Student: What surface of the target does the binder cover?

Tutor: A largely helical face of a carrier domain-containing protein from a Verrucomicrobiota bacterium, along with neighbouring loops. Two binder helices lie against it. Every structure and binding effect we discuss is computed, not measured.

Student: The target is: MNDPENIVAAIYRAVDWINGELPRDRQLIKTTETRLLGSQSVLDSMHLVSLIVTIEREVEDAFGVALTLADERALSMKESPFRSIQSLADYIGILIIDARNG

The starting 93-residue minibinder, our first running best, is: SREEERELLERFELVEEFAADLAREVRKYLRNGGLTSRRLRHRKRIRRFLRRLFERAYERFAKRGFDNPEQVEAIKAVIRRQLDEILELLDAQ

Predicted complex (target, then binder):
């Protein structure tokens, strides 16, 4: 698998974990369009935080890099990287490239 | 500069607003009676997220070379208090 597919796979492993913490009618659907933040998201902030930290671990395990998604700039962006699985995967891709080049 | 201070205060306000919302959601979760092991897992994740979020915000303040140590200490105190409040909620059963 290439990096974009591996990133999504890591996110989906974290989604599998959080779905075990959620009642069935509030579980996340594993598609890249799934919303994580905003009015169209089923996640409250507590479960969002738990998911984000789990994604950090899955990505670190898969790519051997240390990433931090907890960043106050992302909380205030009009186009927050936490909007959907796709936007988060894109953001993680940028962070992995920066970590390898740095 | 005044523009740099305003930007940092705005970022700090967003972190405070997020922490307040998170505290509300933690209270709702605790009222619904989650299992003890679930609470411990969420506590660990919330603690890690908040520590990293506040540390990075604080590093940005430090890198800008604040000339006002009273303001820096006030910001650190607010961060510490909000973190402690959320962790106390998670520990109260």
């Amino acid at each position: 698998m290439n990096d974009p597919e591996n990133i999504v796979a890591a996110i989906y492993r974290a989604v599998d974990w959080i779905n075990g913490e959620l009642p069935r009618d509030r579980q996340l659907i594993k598609t890249t369009e799934t919303r994580l933040l905003g009015s169209q998201s089923v996640l409250d902030s507590m479960h969002l935080v738990s998911l984000i930290v789990t994604i950090e671990r899955e990505v670190e395990d898969a790519f051997g890099v240390a990433l931090t998604l907890a960043d106050e700039r992302a909380l205030s962006m009009k186009e927050s990287p936490f909007r959907s699985i796709q936007s988060l995967a894109d953001y993680i891709g940028i962070l992995i490239i920066d970590a390898r080049n740095g | 500069s005044r523009e740099e201070e305003r930007e940092l205060l705005e970022r700090f306000e967003l972190v405070e607003e997020f922490a307040a919302d998170l505290a509300r959601e933690v209270r709702k979760y605790l009222r619904n009676g989650g299992l003890t092991s679930r609470r411990l897992r969420h506590r660990k994740r919330i603690r890690r997220f908040l520590r990293r979020l506040f540390e990075r915000a604080y590093e940005r303040f430090a890198k800008r070379g604040f000339d006002n140590p009273e303001q820096v200490e006030a910001i650190k105190a607010v961060i510490r208090r909000q973190l402690d409040e959320i962790l106390e909620l998670l520990d109260a059963q």

The first mutant has L to R at position 14, where the binder's leucine rests on target S76. Does predicted binding drop?

Tutor: Yes, it drops steeply, and no reliable pose emerges. A long, charged side chain probably fits poorly where leucine sits.

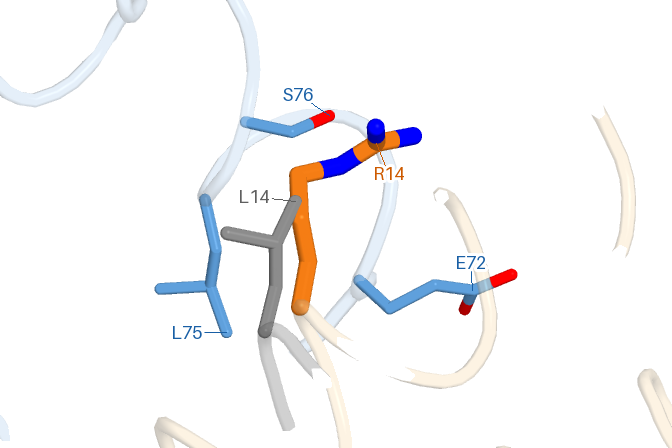
L to R at position 14, overlaid on the earlier pose near target E72, L75 and S76, with the old side chain gray, the new one orange and target residues blue. Only one of the repeated predictions is pictured each time, with dashes for its possible hydrogen bonds; the text counts only contacts that most of the models share.

Student: Next come Y to L at position 29 and R to I at position 38. The tyrosine touches target M46, and the arginine forms a salt bridge with target E21. What happens to predicted affinity?

Tutor: It falls sharply, with no dependable pose. Isoleucine cannot form that salt bridge and leucine has less reach than tyrosine, so either substitution could be responsible.

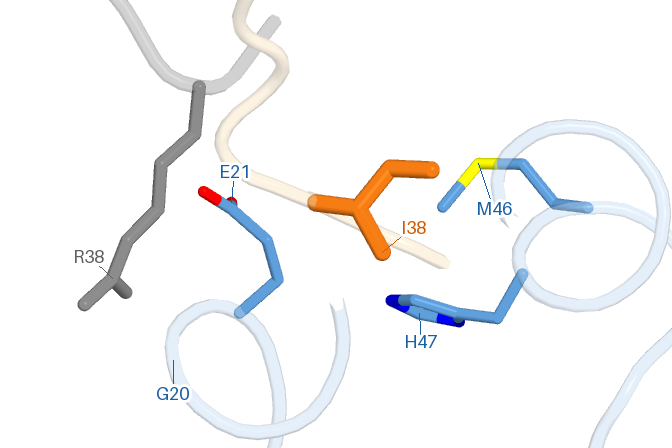
R to I at position 38, overlaid on the earlier pose near target E21 and M46.

Student: Evaluate L to E at position 22, R to M at 48, R to Y at 52 and A to K at 57. On the target, the old residues respectively touch S45, M46 and V49; pair with E56; hydrogen-bond to T68; and graze E72. Better, worse or equivalent?

Tutor: A much worse predicted binder, with no trustworthy placement. Putting a charge against greasy target M46 and V49 is a plausible cause, but no substitution is isolated.

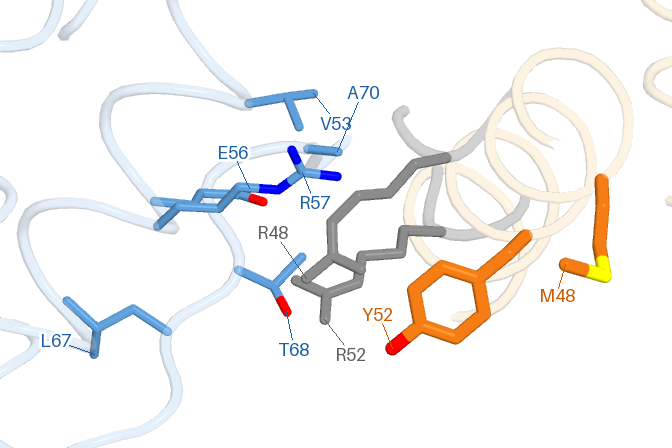
R to M at position 48 and R to Y at 52, overlaid on the earlier pose near target E56 and T68.

Student: I'm curious about R to L at both positions 45 and 56. Binder R45 lies against target W17, S50 and V53 and hydrogen-bonds to T54, while binder R56 touches target T68. Is the target held more firmly?

Tutor: No, far less firmly in the prediction, and the pose is uncertain. Leucine gives up charge and hydrogen bonding at both sites, though I can't say which matters.

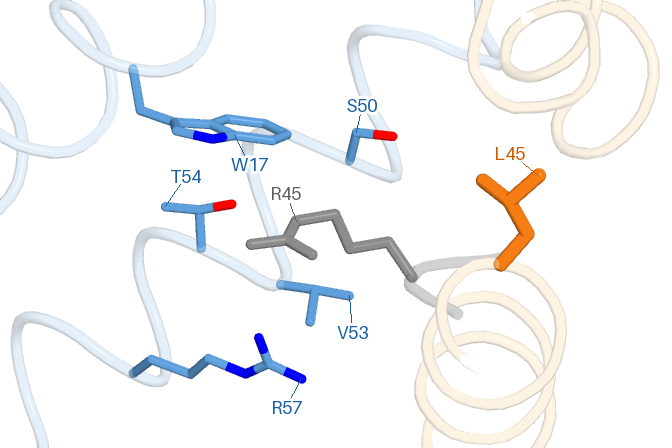
R to L at position 45, overlaid on the earlier pose near target W17, S50, V53 and T54.

Student: Take A to I at position 57, which grazes target E72, with E to K at 59, which has no lasting target contact. Improvement or regression?

Tutor: A predicted improvement, so both carry forward in the new running best. The isoleucine still only grazes, the lysine finds no steady partner, and binder L53 loses target A70. The contacts don't explain the gain.

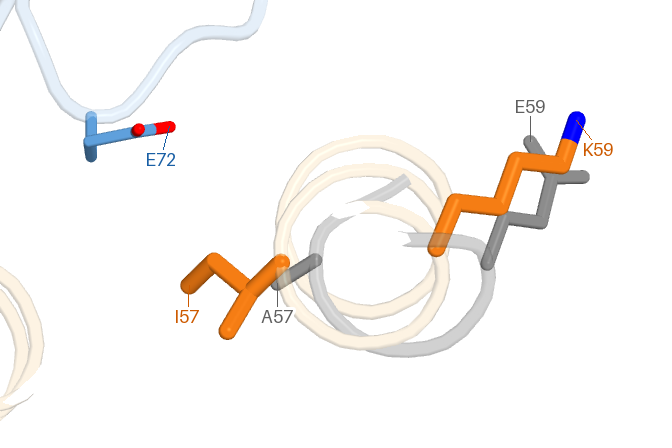
A to I at position 57 and E to K at 59, with target E72.

Student: Now judge V to I at position 15 with E to D at 25. The valine currently touches target L75, and the glutamate lies against similarly charged target D44. Does binding drop?

Tutor: Yes, it is predicted to drop. Isoleucine keeps the valine's contact. Aspartate stays beside target D44 and adds hydrogen bonds to the backbone of target S45 and M46. Other contacts come and go: binder V26 leaves target M46, for example, and binder D21 loses its bond to target S45. Those losses may outweigh the gains.

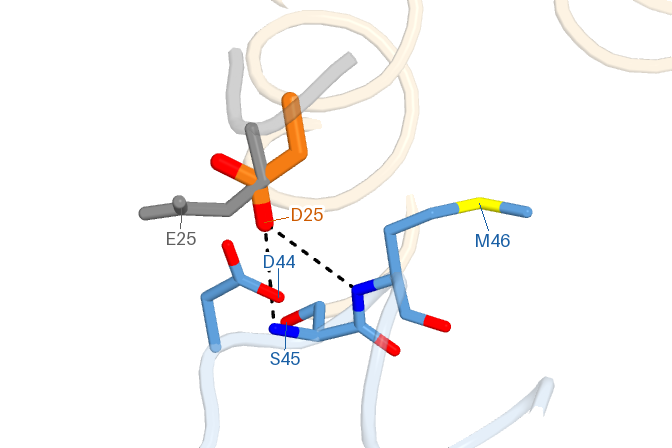
E to D at position 25, with target D44, S45 and M46.

Student: What about R to K at position 11, L to V at 14, F to N at 18 and E to M at 25? On the target, the arginine pairs with E72, the leucine touches S76, the phenylalanine covers S45, V49 and L75, and the glutamate adjoins D44. What do they do to affinity?

Tutor: They greatly lower predicted affinity and leave no credible pose. I suspect the loss of the aromatic ring over a hydrophobic patch, but the other substitutions could contribute.

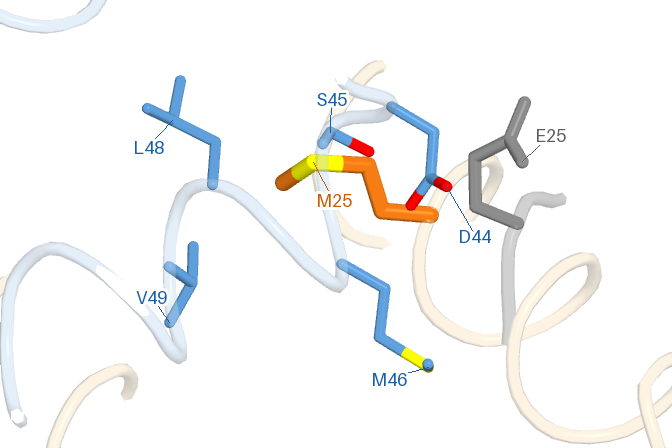
E to M at position 25, overlaid on the earlier pose near target D44, S45 and M46.

Student: Evaluate R to T at position 11, E to D at 25, K to E at 28 and R to A at 45. Binder R11 pairs with target E72, and binder E25 adjoins target D44. The lysine has no steady partner, while binder R45 spans target W17, S50, V53 and T54.

Tutor: A better predicted binder, and all four enter the running best. Threonine touches target E72 without a salt bridge, aspartate hydrogen-bonds to the target S45 backbone, and glutamate stays out of contact. Alanine keeps target S50 and V53.

Positions 11 and 45 also stop presenting positive charges to target R73 and R57, which may help, although binder R41 now approaches that R57 and loses its salt bridge to target E21. No substitution earns sole credit, and the same aspartate appears in a losing mutant.

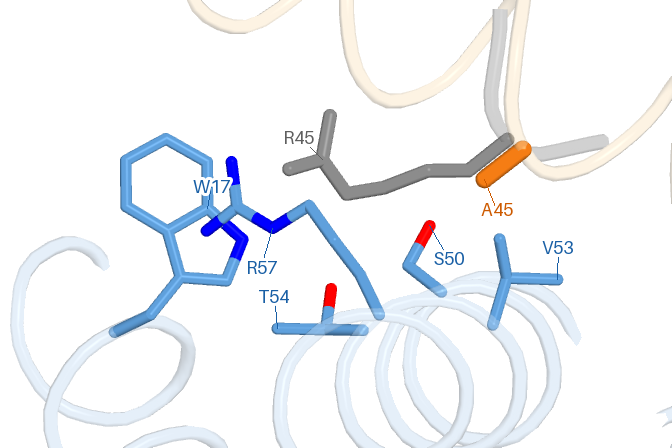
R to A at position 45, with target W17, S50, V53, T54 and R57.

Student: Would V to I at position 15 with F to N at 18 hold the target more firmly? Both old residues touch target L75, and the phenylalanine also covers target V49.

Tutor: No, much less firmly by prediction, with no settled pose. Both mutants with asparagine here lose their pose, while an earlier one with this isoleucine keeps it. That points toward the phenylalanine, without isolating it.

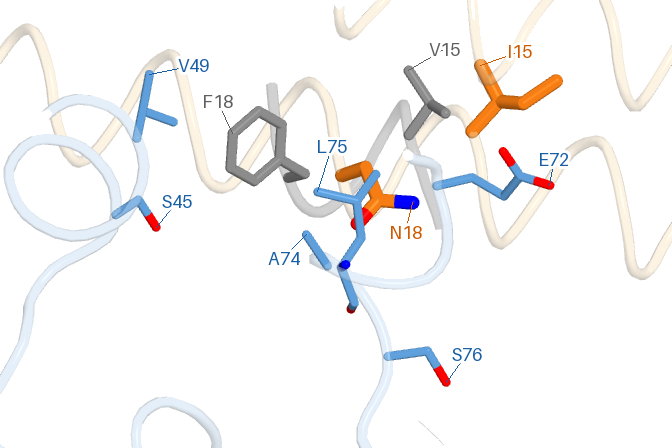
F to N at position 18 and V to I at 15, overlaid on the earlier pose near target V49 and L75.

Student: Consider D to S at position 21, L to F at 22, R to K at 41 and F to Q at 49. On the target, the aspartate grazes S45, the leucine touches S45 and M46, the arginine touches W17, and the phenylalanine nestles among V49, I52, V53 and A70. Improvement or regression?

Tutor: A large predicted regression, without a convincing pose. Polar glutamine seems ill suited to that nonpolar cluster, though crowding at position 22 is also possible.

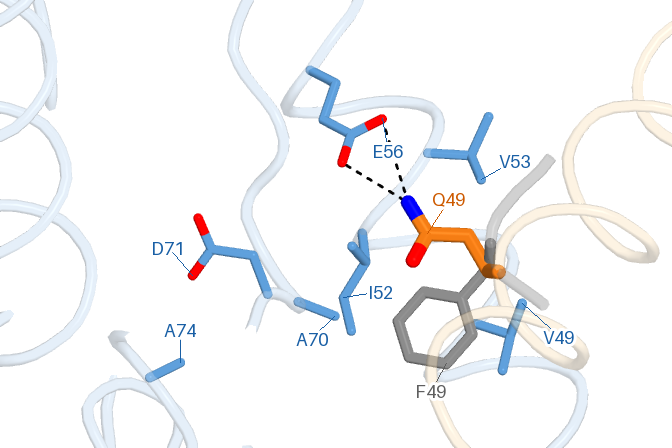
F to Q at position 49, with target V49, I52, V53 and A70.

Student: Then judge F to M at position 49 alone, replacing the ring in that same cluster. Does binding drop?

Tutor: Yes, predicted binding drops a long way. Methionine retains target V49 and A70 but loses I52 and V53, and binder R56 loses its salt bridge to target D71. Being hydrophobic is apparently not enough: the site seems to need the ring's breadth.

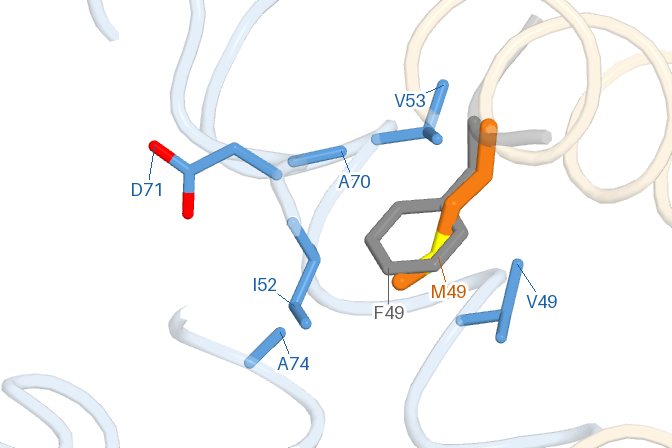
F to M at position 49, with target V49, I52, V53 and A70.

Student: What do L to Y at position 14 and Y to Q at 29 do to affinity? The old residues touch target S76 and M46, respectively.

Tutor: They lower it greatly in the prediction. Both new side chains keep those partners, and binder R41 even regains target E21, so the contacts don't account for it. Still, every mutant so far that alters either position fares badly.

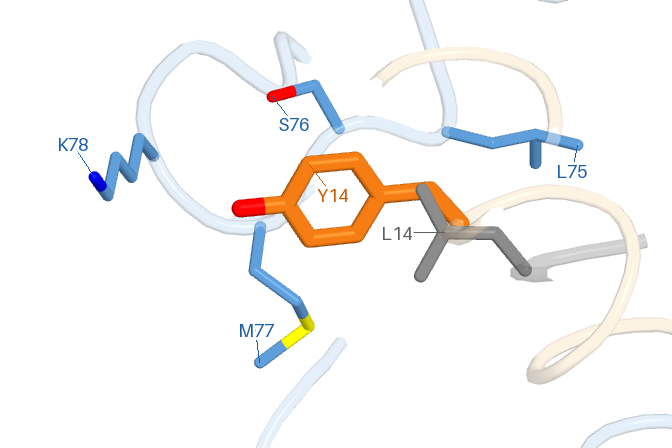
L to Y at position 14, with target L75 and S76.

Student: Evaluate R to V at position 41, where the arginine lies on target W17, near positively charged target R57.

Tutor: Equivalent by prediction, so the arginine stays. Valine keeps the tryptophan contact and removes the like-charge pairing. The charge here seems to matter little on balance.

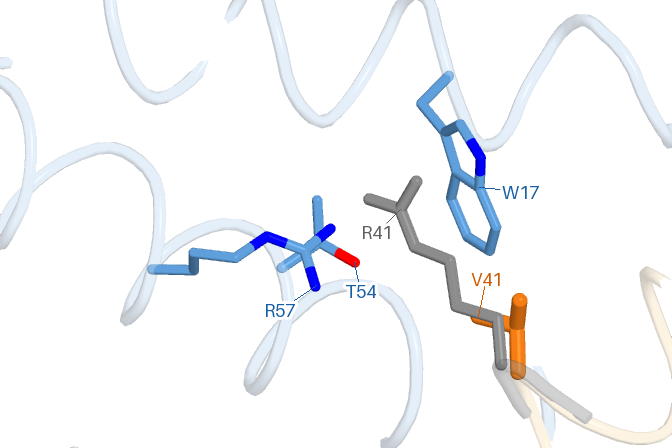
R to V at position 41, with target W17 and R57.

Student: I'm curious whether L to R at position 53 gives a firmer hold. The leucine lies against target A70, D71 and E72.

Tutor: No, a far weaker one is predicted. Arginine keeps only target E72, with no salt bridge. Binder F49 also loses target I52, and binder R56 its salt bridge to target E72. Despite the nearby acids, this position probably needs compact nonpolar packing.

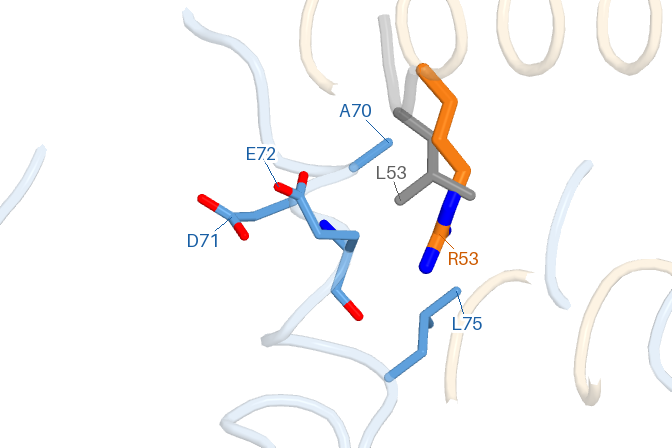
L to R at position 53, with target A70, D71 and E72.

Student: Is L to M at position 22, which touches target S45 and M46, an improvement or a regression?

Tutor: Neither; it is predicted to perform on par, and leucine stays. Methionine keeps both partners, reaches target V49 and makes a backbone hydrogen bond to target S45. Either flexible, greasy side chain seems adequate.

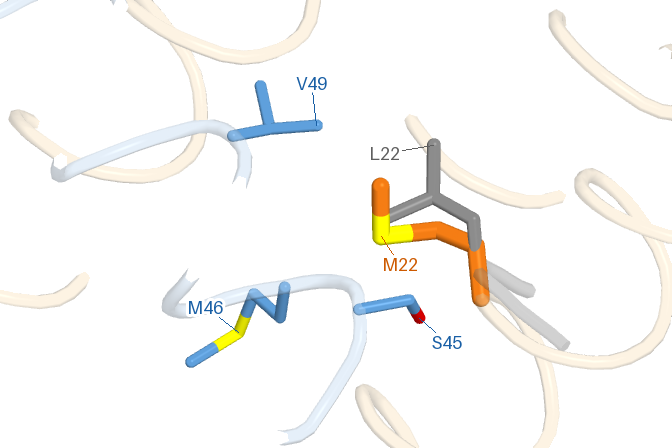
L to M at position 22, with target S45, M46 and V49.

Student: Judge R to N at position 48, where the arginine forms salt bridges with target E56 and E60. Does binding drop?

Tutor: No, predicted binding holds steady, and the running best is unchanged. Asparagine makes no lasting target contact, so those bridges seem dispensable, perhaps because water competes well for the charges.

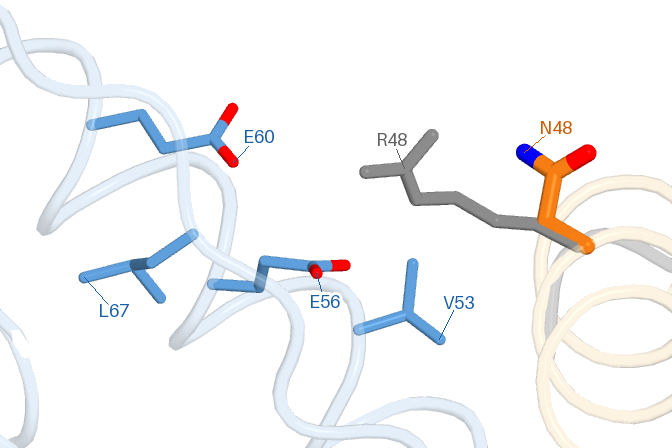
R to N at position 48, with target E56 and E60.

Student: What does F to L at position 54 do to affinity? The phenylalanine has no steady target contact.

Tutor: It raises predicted affinity, and the substitution is kept. Leucine has no steady contact either, but binder L14 now reaches target L75. A smaller side chain may let the binder's helices settle differently.

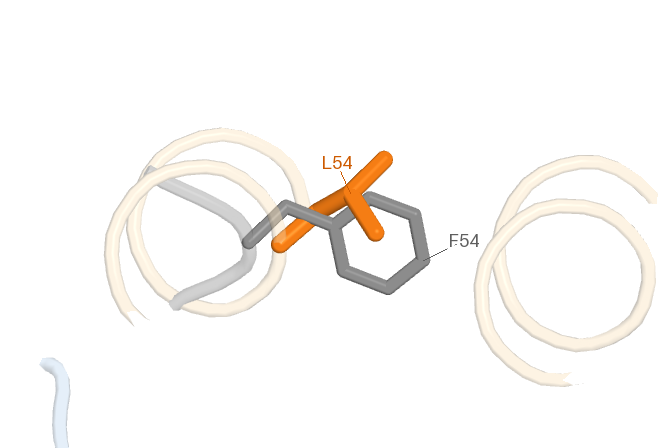
F to L at position 54, with no target residue close enough to draw.

Student: Which design is best overall?

Tutor: That last mutant. It carries T11, D25, E28, A45, L54, I57 and K59, has a confidently modelled interface, and is predicted to bind far better than the start.

Its sequence is: SREEERELLETFELVEEFAADLARDVREYLRNGGLTSRRLRHRKAIRRFLRRLLERIYKRFAKRGFDNPEQVEAIKAVIRRQLDEILELLDAQ

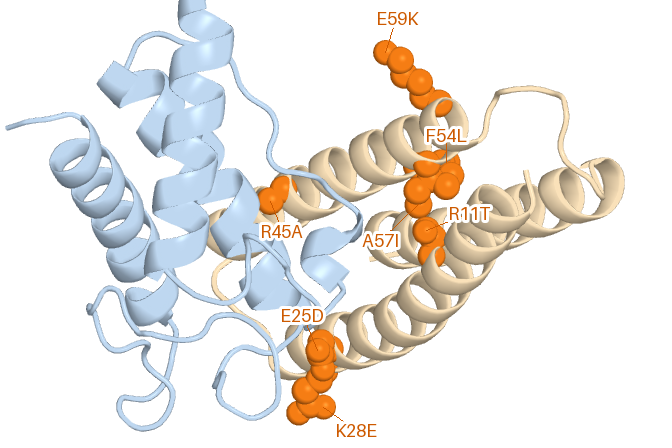
The final complex, with the target pale blue, the binder pale orange and side chains that differ from the start as orange spheres.

Student: So what does this target want from a binder?

Tutor: The predictions favor a nonpolar core of well-fitted side chains. Single substitutions make the clearest case for binder F49 against target V49, I52, V53 and A70, binder L53 beside target D71 and E72, and binder L14 against target L75 and S76. Combined substitutions also suggest keeping binder F18 over target V49 and L75, and binder Y29 on target M46. Position 22 accepts leucine or methionine.

Around that core, the best model has binder D25 hydrogen-bonding to target S45, a small alanine at position 45, and arginines at 38, 52, 56 and 60 pairing with target acids, though none is tested alone. Arginines 41 and 48 appear replaceable, and positions off the interface, such as 54, can matter. The predictions argue against arginine at 14 or 53, against giving up the ring at 49, and probably against a small polar residue at 18.